The target is bacterial cytidylate kinase: MKDQIVPVITIDGPSGAGKGTIAQMLALDLEWNILDSGALYRTLAYFMLENGIALKDFNKKKDYIHKNFLVKFDPGIIGEPVKVIFNNKDITSKVRTEEIAKKTSDLAADPIIRDFIKPCQRDFKKPPGLIADGRDMGTVIFKDAEHKIFLTASSQERAKRRQTQLKRQGSEVNMRLLLQELEERDRKDTEREHSPLKPADSSIIIDTSNLEPEGVIKEIKKFI

The starting binder is a nanobody, numbered sequentially along its chain: EVQLVESGGGLVQPGGSLTLSCAASGFTYPPKMMAWYRQAPGKKRELVAGINLAGKTGYADSVKGRFTISRDNAKNSVYLQMNSLRAEDTAVYYCAAYVYPPEVSQVYAYWGQGTLVTVSS

A model of the two together, with the target as the first chain:
Amino acid sequence: MKDQIVPVITIDGPSGAGKGTIAQMLALDLEWNILDSGALYRTLAYFMLENGIALKDFNKKKDYIHKNFLVKFDPGIIGEPVKVIFNNKDITSKVRTEEIAKKTSDLAADPIIRDFIKPCQRDFKKPPGLIADGRDMGTVIFKDAEHKIFLTASSQERAKRRQTQLKRQGSEVNMRLLLQELEERDRKDTEREHSPLKPADSSIIIDTSNLEPEGVIKEIKKFI
Amino acid sequence: EVQLVESGGGLVQPGGSLTLSCAASGFTYPPKMMAWYRQAPGKKRELVAGINLAGKTGYADSVKGRFTISRDNAKNSVYLQMNSLRAEDTAVYYCAAYVYPPEVSQVYAYWGQGTLVTVSS
């Protein structure tokens, strides 16, 4: 009898560093499961808004939320976002709005919400392996992951990538405003007491600023 | 002020060896990762080898088995032992350090001036 070890590759980093695309490419290449931790929080925000649940009422509704919070991710197709399947419905476009983004930022900072989400995140660790995309995947959620990647890029490159993403979703956003929002989200992530955004000591740092996604994959493979 | 100074480059015959050193100073936070890059004439700069604070290493396929990266975390110094050198290893070699100050939520990359390695008979 041989026990199966489920390998985990974590991909952490700030918004706009290319994590989603890289995680998607690795998951398709390795034929592994994918966790989009940001999308998981966005889905919780979507669920709470659709059901009229305020953050202050979260604890009262916790069991109801737990029973009805069924999320799957599909790597989908390169060039499109990772698909979010919530209760057997594709809600990918519905969780990527600015209204949801603002709600999600507040939820992700709340330790009660983070404690609720942790077991949901860990349940994605299934054979043949997991690509975990987030901000604290390698520092908190999957501390024992053998391969921990921290992606980074210049603020200008991160904003450019976010603008392109929003265009694909049918939105146009001023570049200066987008830079301000990225910096504020990074500040919130850095300043939170629990699960702050930082590379683990065992992380490999990949600067994506002057690399196409395929080049980023090549750089990552030098270490895995 | 952060400074990275490479040394150890020079002219060497094919099959020879060199050790590159990078002397580092001025870091408030220890680098999370240090690396060697190289740039040959007419080519893009490429990552040759990297090593993080925990000692995990990575290598370009073209140098695997011939080059060894190491670091001294107390000095924030990084070294590249290059064995079995080939003509295609001719390049300017750059030391890089990646630092993550917690108060700004951003990785900063610092680069040395480079040291030339020429492999020629």
């Amino acid at each position: 009898m041989k026990d199966q070890i489920v390998p985990v590759i974590t991909i952490d980093g700030p918004s706009g560093a290319g994590k989603g695309t890289i995680a998607q490419m690795l998951a398709l290449d390795l034929e592994w499961n994918i966790l989009d931790s940001g999308a998981l929080y966005r889905t919780l925000a979507y669920f709470m808004l659709e059901n009229g649940i305020a953050l202050k009422d979260f604890n009262k509704k916790k069991d109801y939320i737990h029973k009805n919070f069924l999320v799957k991710f599909d790597p989908g197709i390169i060039g499109e976002p990772v698909k979010v399947i919530f209760n057997n419905k594709d809600i990918t476009s519905k969780v990527r709005t600015e209204e949801i983004a603002k709600k999600t930022s507040d939820l992700a900072a709340d330790p009660i919400i983070r404690d609720f989400i942790k077991p949901c995140q860990r349940d994605f660790k299934k054979p043949p392996g997991l690509i975990a995309d987030g901000r604290d995947m390698g520092t908190v959620i999957f501390k024992d992951a053998e391969h921990k990647i921290f992606l980074t890029a210049s603020s200008q490159e991160r904003a450019k990538r976010r603008q392109t993403q929003l265009k694909r979703q049918g939105s146009e956003v001023n570049m200066r405003l987008l830079l301000q929002e990225l910096e504020e989200r990074d500040r919130k992530d850095t300043e939170r007491e629990h699960s702050p955004l930082k590379p683990a000591d065992s992380s490999i740092i990949i600067d994506t600023s002057n690399l196409e996604p395929e080049g980023v994959i090549k750089e990552i493979k030098k270490f895995i | 002020e952060v400074q990275l100074v490479e040394s150890g480059g020079g002219l060497v015959q094919p099959g020879g060896s060199l050790t590159l050193s990078c002397a580092a100073s001025g870091f408030t936070y220890p680098p999370k990762m240090m690396a060697w890059y190289r740039q040959a004439p007419g080519k893009k700069r490429e990552l040759v080898a990297g090593i993080n604070l925990a000692g995990k290493t990575g290598y370009a396929d073209s140098v695997k088995g011939r080059f060894t990266i190491s670091r001294d975390n107390a000095k924030n110094s990084v070294y590249l032992q290059m064995n079995s050198l080939r003509a295609e290893d001719t390049a300017v070699y750059y030391c890089a350090a990646y630092v993550y100050p917690p108060e700004v939520s951003q990785v900063y990359a610092y680069w040395g001036q480079g040291t030339l390695v020429t492999v020629s008979s």

All structures and binding outcomes here come from computed models of the complex, not from measurements.

Problem. Binder Gln106, in CDR3, only grazes target Ser155. Is Q106E likely to hurt the interaction?

Solution. Yes, predicted binding falls, and the starting design remains the baseline. The candidate cannot be placed reliably on the target. The added negative charge may be unwelcome, but so faint an original contact explains little.

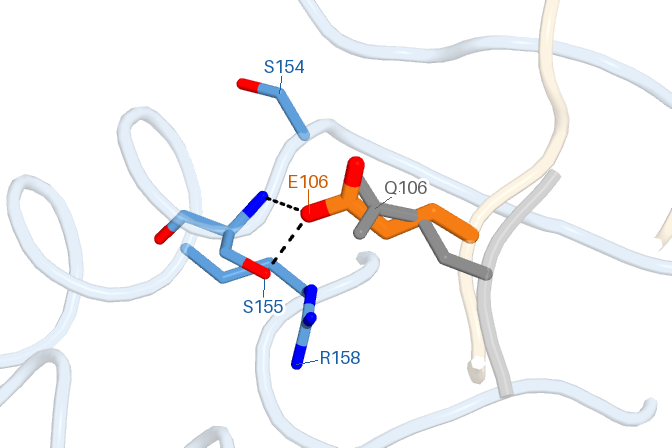
Q106E near target Ser154, Ser155 and Arg158, with the old side chain gray, the new one orange and target residues blue. Throughout, dashed lines are the polar contacts of just the one model drawn; a bond that most other predictions lack is treated as absent in the text.

Problem. Binder Asn52, in CDR2, hydrogen-bonds to the backbone of target Ser202 and Ser203 and rests against Ile204. In CDR3, Pro102 brushes target Thr190. Does N52F/P102L bind better or worse than the baseline?

Solution. Far worse, by prediction, and no dependable binding arrangement emerges. Phenylalanine cannot make asparagine's side-chain hydrogen bonds, a plausible cause, though the two mutations are not separated.

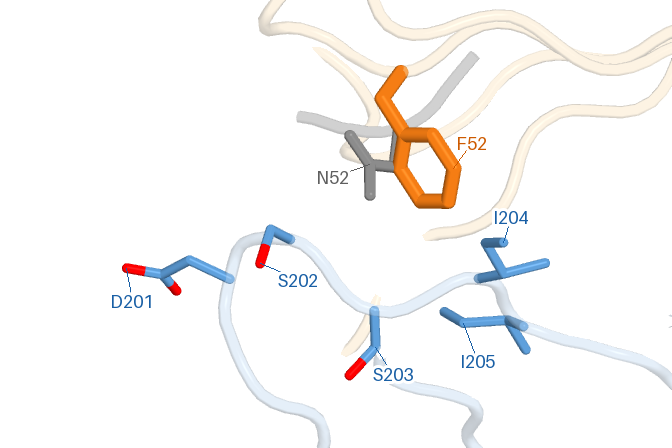
N52F beside the target stretch from Asp201 to Ile205.

Problem. Binder Ala54, in CDR2, touches target Ser202, while Ala109 in CDR3 has no steady partner. What is A54V/A109T likely to do to binding?

Solution. It is predicted to enhance binding greatly, and this candidate becomes the baseline. Val54 reaches target Asp201 as well as Ser202, and Thr109 grazes target Asp207. Binder Leu47 and Leu53 gain packing against target Lys222 and Asp201, respectively. Slightly larger side chains may fill spare room, but neither mutation can be credited alone.

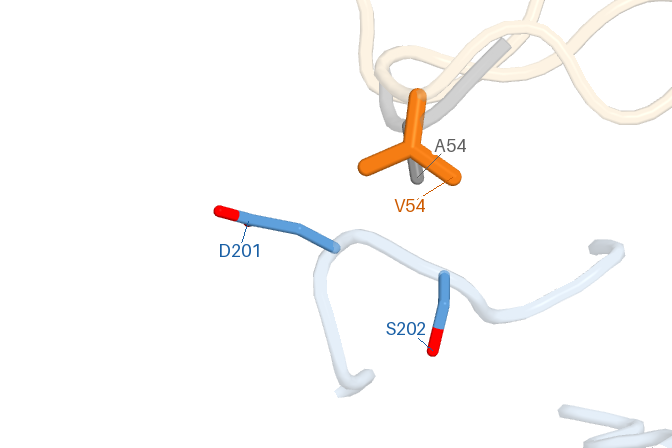
A54V with target Asp201 and Ser202.

Problem. Binder Val107, in CDR3, nestles against target Phe150, Thr152 and Ile205. Is V107T something I would regret ordering?

Solution. Probably, since modelled binding gets worse, and the baseline stands. Thr107 hydrogen-bonds to target Thr152 and still packs there, but loses Phe150 and Ile205. Binder Ser105 also loses target Thr190. Threonine swaps a methyl for a hydroxyl, and the new bond apparently does not repay the lost nonpolar contact.

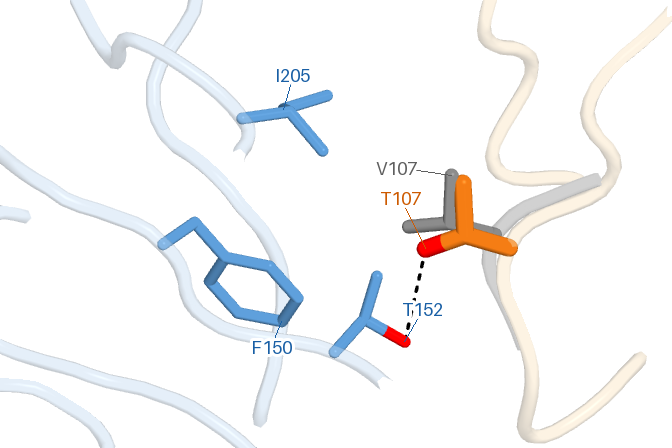
V107T among target Phe150, Thr152 and Ile205.

Problem. Binder Asn52 bonds to the target backbone at Ser202 and Ser203 and lies against Ser202 and Ile204. Could you tell me whether N52R is likely to hurt?

Solution. Yes, the predicted harm is large, and the mutation is dropped. No reliable pose is found. Arginine can donate hydrogen bonds, but is probably too long for a spot where a short amide meets the backbone.

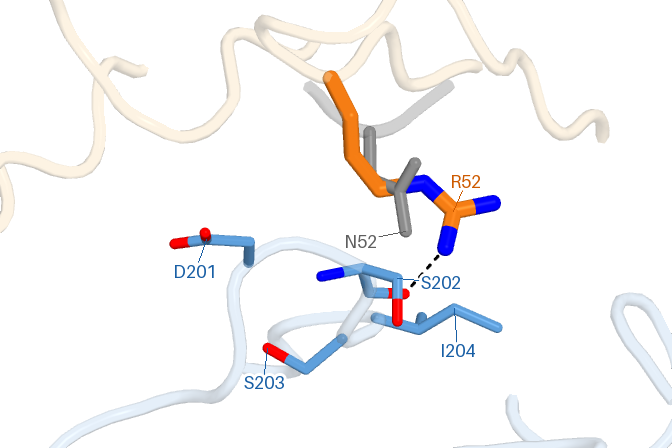
N52R beside target Asp201, Ser202, Ser203 and Ile204.

Problem. Binder Val54 contacts target Asp201 and Ser202, and Tyr98 in CDR3 leans on target Ile205. I am deciding whether to order V54L/Y98R. Does it bind better or worse than the baseline?

Solution. Worse: computed binding drops sharply, so the baseline is kept. The new contacts are too uncertain to describe. Leucine may crowd its site, or arginine may bring charge against a nonpolar side chain, and the pair does not tell these apart.

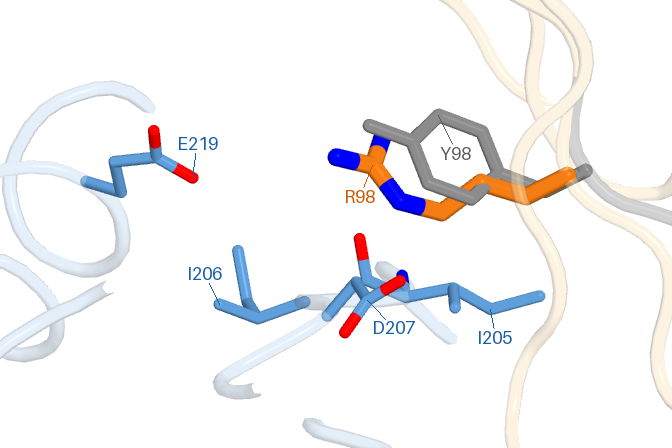
Y98R laid onto the baseline's pose, with target Ile205, Ile206, Asp207 and Glu219.

Problem. Binder Gly58, in CDR2, lightly touches target Lys222 and Phe223. What is G58S likely to do to binding?

Solution. It is expected to diminish binding severely, so glycine stays. The complex has no trustworthy geometry. Even a small side chain may not fit here, or the binder may need glycine's backbone freedom.

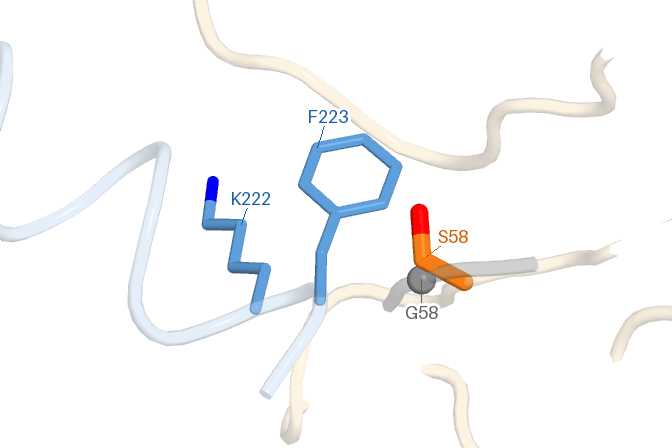
G58S near target Lys222 and Phe223.

Problem. Binder Ser105, in CDR3, sits against target Thr190. Would I regret ordering S105R?

Solution. No, it improves predicted binding and joins the baseline. Arg105 keeps the contact with target Thr190, hydrogen-bonds to its backbone and reaches Pro196. Binder Val107 also picks up target Pro199. The benefit seems to come from reach and hydrogen bonding, as no salt bridge appears.

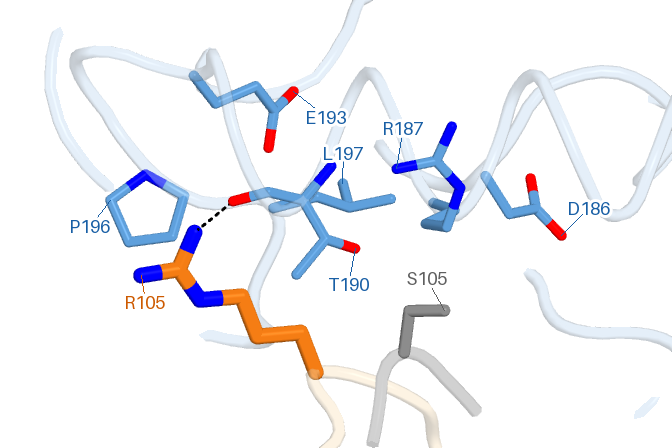
S105R with target residues including Asp186, Thr190, Glu193 and Pro196.

Problem. Binder Tyr100, in CDR3, hydrogen-bonds to the backbone of target Leu197 and lies along Lys198 and Pro199. Is Y100F likely to hurt the interaction?

Solution. No, the modelled interaction stays about the same, and the baseline keeps tyrosine. Phe100 retains the packing without the hydrogen bond. Binder Val107 loses target Pro199, and binder Thr109 loses a hydrogen bond to target Asp207. The ring appears to matter more than its hydroxyl.

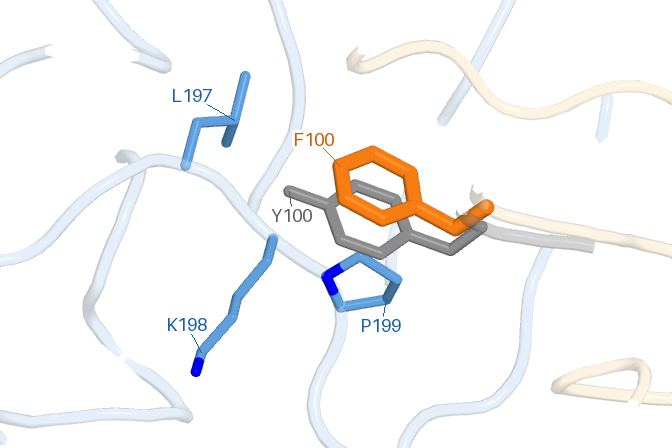
Y100F alongside target Leu197, Lys198 and Pro199.

Problem. Binder Val107 now contacts target Phe150, Thr152 and Pro199. Does V107A bind better or worse than the baseline?

Solution. Much worse in the prediction, so valine is retained. Ala107 reaches only target Thr152, although binder Tyr100 gains contact with target Phe150. Removing two methyl groups probably leaves this largely nonpolar patch underfilled.

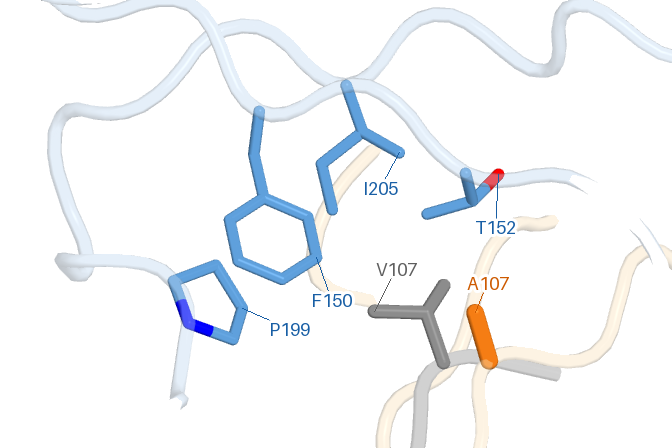
V107A among target Phe150, Thr152, Pro199 and Ile205.

Problem. Binder Thr57, in CDR2, makes only glancing contact with target Lys222 and Phe223. What is T57V likely to do to binding?

Solution. Next to nothing is predicted, and the baseline is unchanged. Val57 skims the same residues, while binder Arg105 loses its bond to the backbone of target Thr190. The two side chains are similar in shape, and neither seems to contribute much directly.

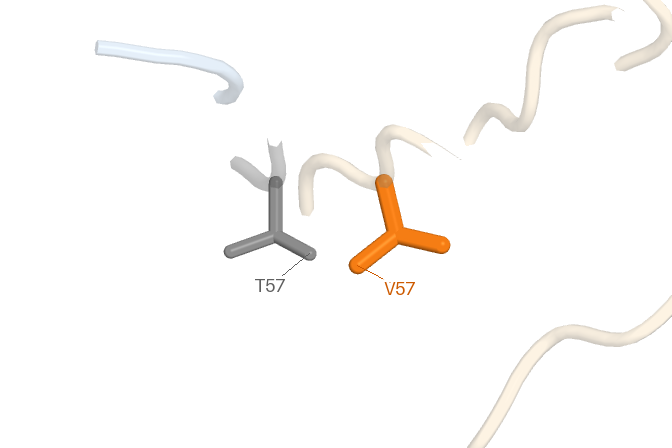
T57V, with no target residue close enough to draw.

Problem. Binder Asn52 holds the backbone of target Ser202 and Ser203, and binder Val107 meets target Phe150, Thr152 and Pro199. Is N52Y/V107Y an order I would regret?

Solution. Probably: computed binding gets far worse, and neither mutation is kept. No credible docked arrangement results. Both put a large ring in place of a compact side chain, so crowding at either site could be responsible.

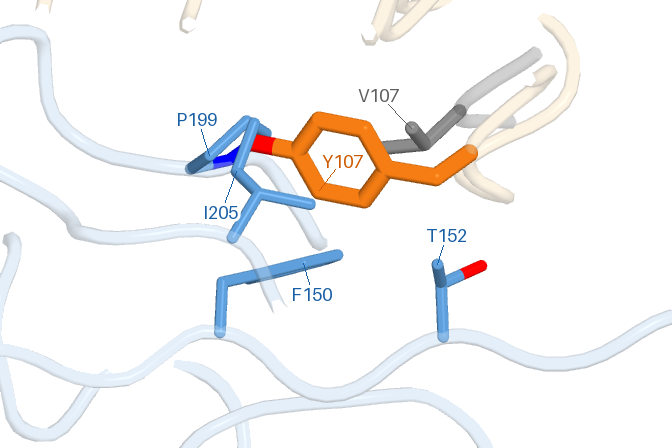
V107Y laid onto the baseline's pose, with target Phe150, Thr152, Pro199 and Ile205.

Problem. Binder Gly50, in CDR2, just brushes target Phe223. Could you let me know whether G50N is likely to hurt?

Solution. Yes, it is predicted to hurt badly and is set aside. The binder's placement becomes uncertain. Glycine's faint contact may mean that it leaves room for the target's ring, room that asparagine would occupy.

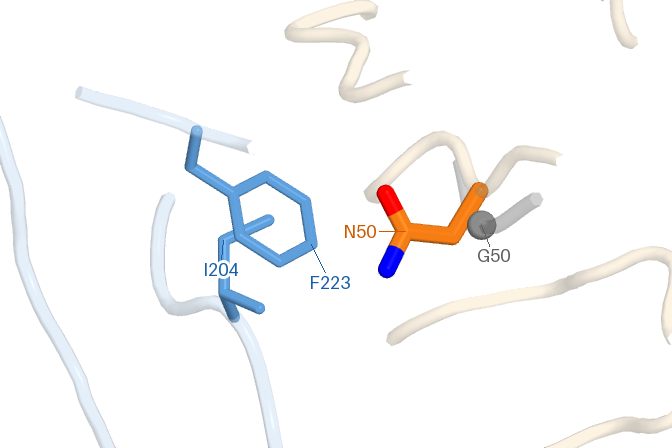
G50N near target Ile204 and Phe223.

Problem. Binder Met33, in CDR1, fits against target Ile204, Ile205 and Phe223. If I order M33W, should I expect better or worse binding than the baseline?

Solution. Worse, with a steep predicted drop, so methionine remains. The model offers no convincing pose. Tryptophan is also hydrophobic, but its broad, rigid rings probably cannot follow a surface that suits a slender, flexible chain.

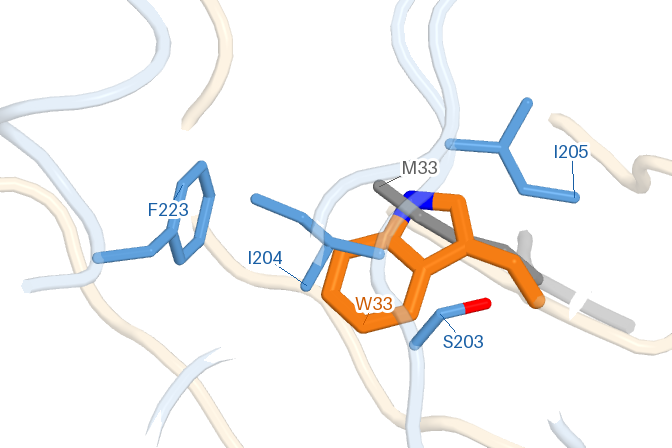
M33W with target Ser203, Ile204, Ile205 and Phe223.

Problem. Binder Pro101, in CDR3, has no lasting contact with the target. What is P101D likely to do to binding?

Solution. It is expected to enhance binding and is carried into the baseline. Asp101 has no steady partner either, but binder Tyr37, in the framework, now packs against target Glu219 and hydrogen-bonds to it. Local contacts do not explain the gain. Replacing proline may let the loop settle differently.

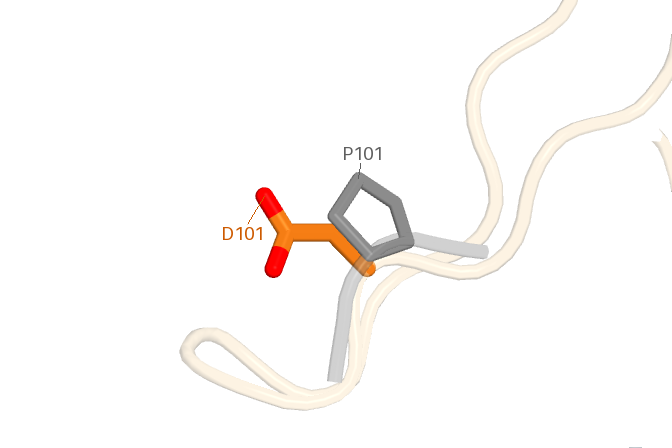
P101D, with no target residue near enough to show.

Problem. Binder Tyr100 still bonds to the backbone of target Leu197 and covers Lys198 and Pro199. Would I regret ordering Y100S?

Solution. Probably, as modelled binding is much weaker, and tyrosine stays. Ser100 touches only target Pro199, and binder Tyr37 loses its hold on target Glu219. Since phenylalanine is tolerated here, the missing ring is a likelier cause than the missing backbone bond.

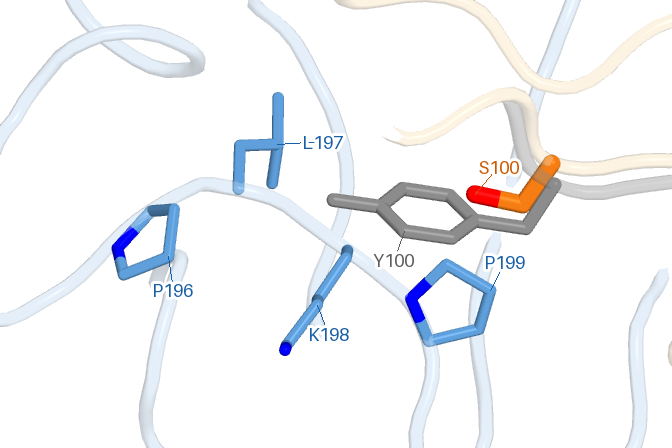
Y100S alongside target Pro196, Leu197, Lys198 and Pro199.

Problem. Binder Gly50 lies at the edge of contact with target Phe223. Is G50P likely to hurt the interaction?

Solution. Yes, the predicted loss is large, and the baseline holds. Pro50 presses on target Phe223, and binder Arg105 gains a bond to the backbone of target Asp189. However, binder Met33 loses target Phe223, and binder Tyr37 loses target Glu219. Like asparagine, proline probably takes up needed space or distorts the backbone.

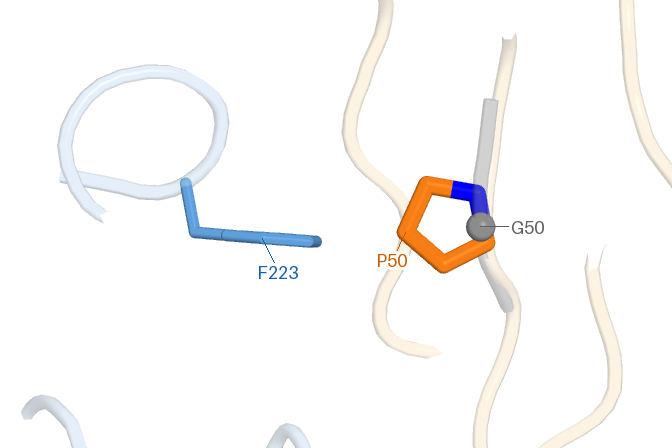
G50P with target Phe223.

The best design overall carries A54V/P101D/S105R/A109T and is predicted to bind far better than the start, with a confidently modelled interface: EVQLVESGGGLVQPGGSLTLSCAASGFTYPPKMMAWYRQAPGKKRELVAGINLVGKTGYADSVKGRFTISRDNAKNSVYLQMNSLRAEDTAVYYCAAYVYDPEVRQVYTYWGQGTLVTVSS

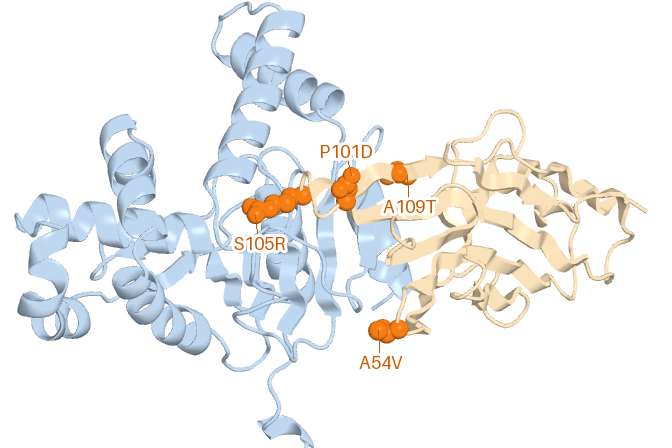
The final complex, with the target pale blue, the binder pale orange and the side chains that differ from the start as orange spheres.

The predictions favor a binder that covers the target's nonpolar surface with closely fitting side chains. That means flexible Met33 against target Ile204, Ile205 and Phe223, Val107 against target Phe150, Thr152, Pro199 and Ile205, and an aromatic ring at binder position 100 along target Lys198 and Pro199. Binder Tyr98 and Leu47 extend this packing to target Ile205 and the helix bearing Phe223, respectively.

Among polar contacts, the models favor short Asn52 for the target backbone at Ser202 and Ser203, and long Arg105 for the target backbone at Thr190. Binder Lys32 forms a salt bridge with target Asp201, while binder Tyr37, Lys56 and the backbone of Tyr59 hydrogen-bond to target Glu219, His147 and the backbone of Lys222, respectively, though none of these binder positions is varied. Binder Val54 and Thr109 are favored as a pair, and Asp101 seems to help indirectly.

The predictions argue for keeping glycine at binder positions 50 and 58. They argue against bulky replacements at 33 and 52, a smaller or more polar residue at 107, loss of the ring at 100, glutamate at 106, and the V54L/Y98R pair.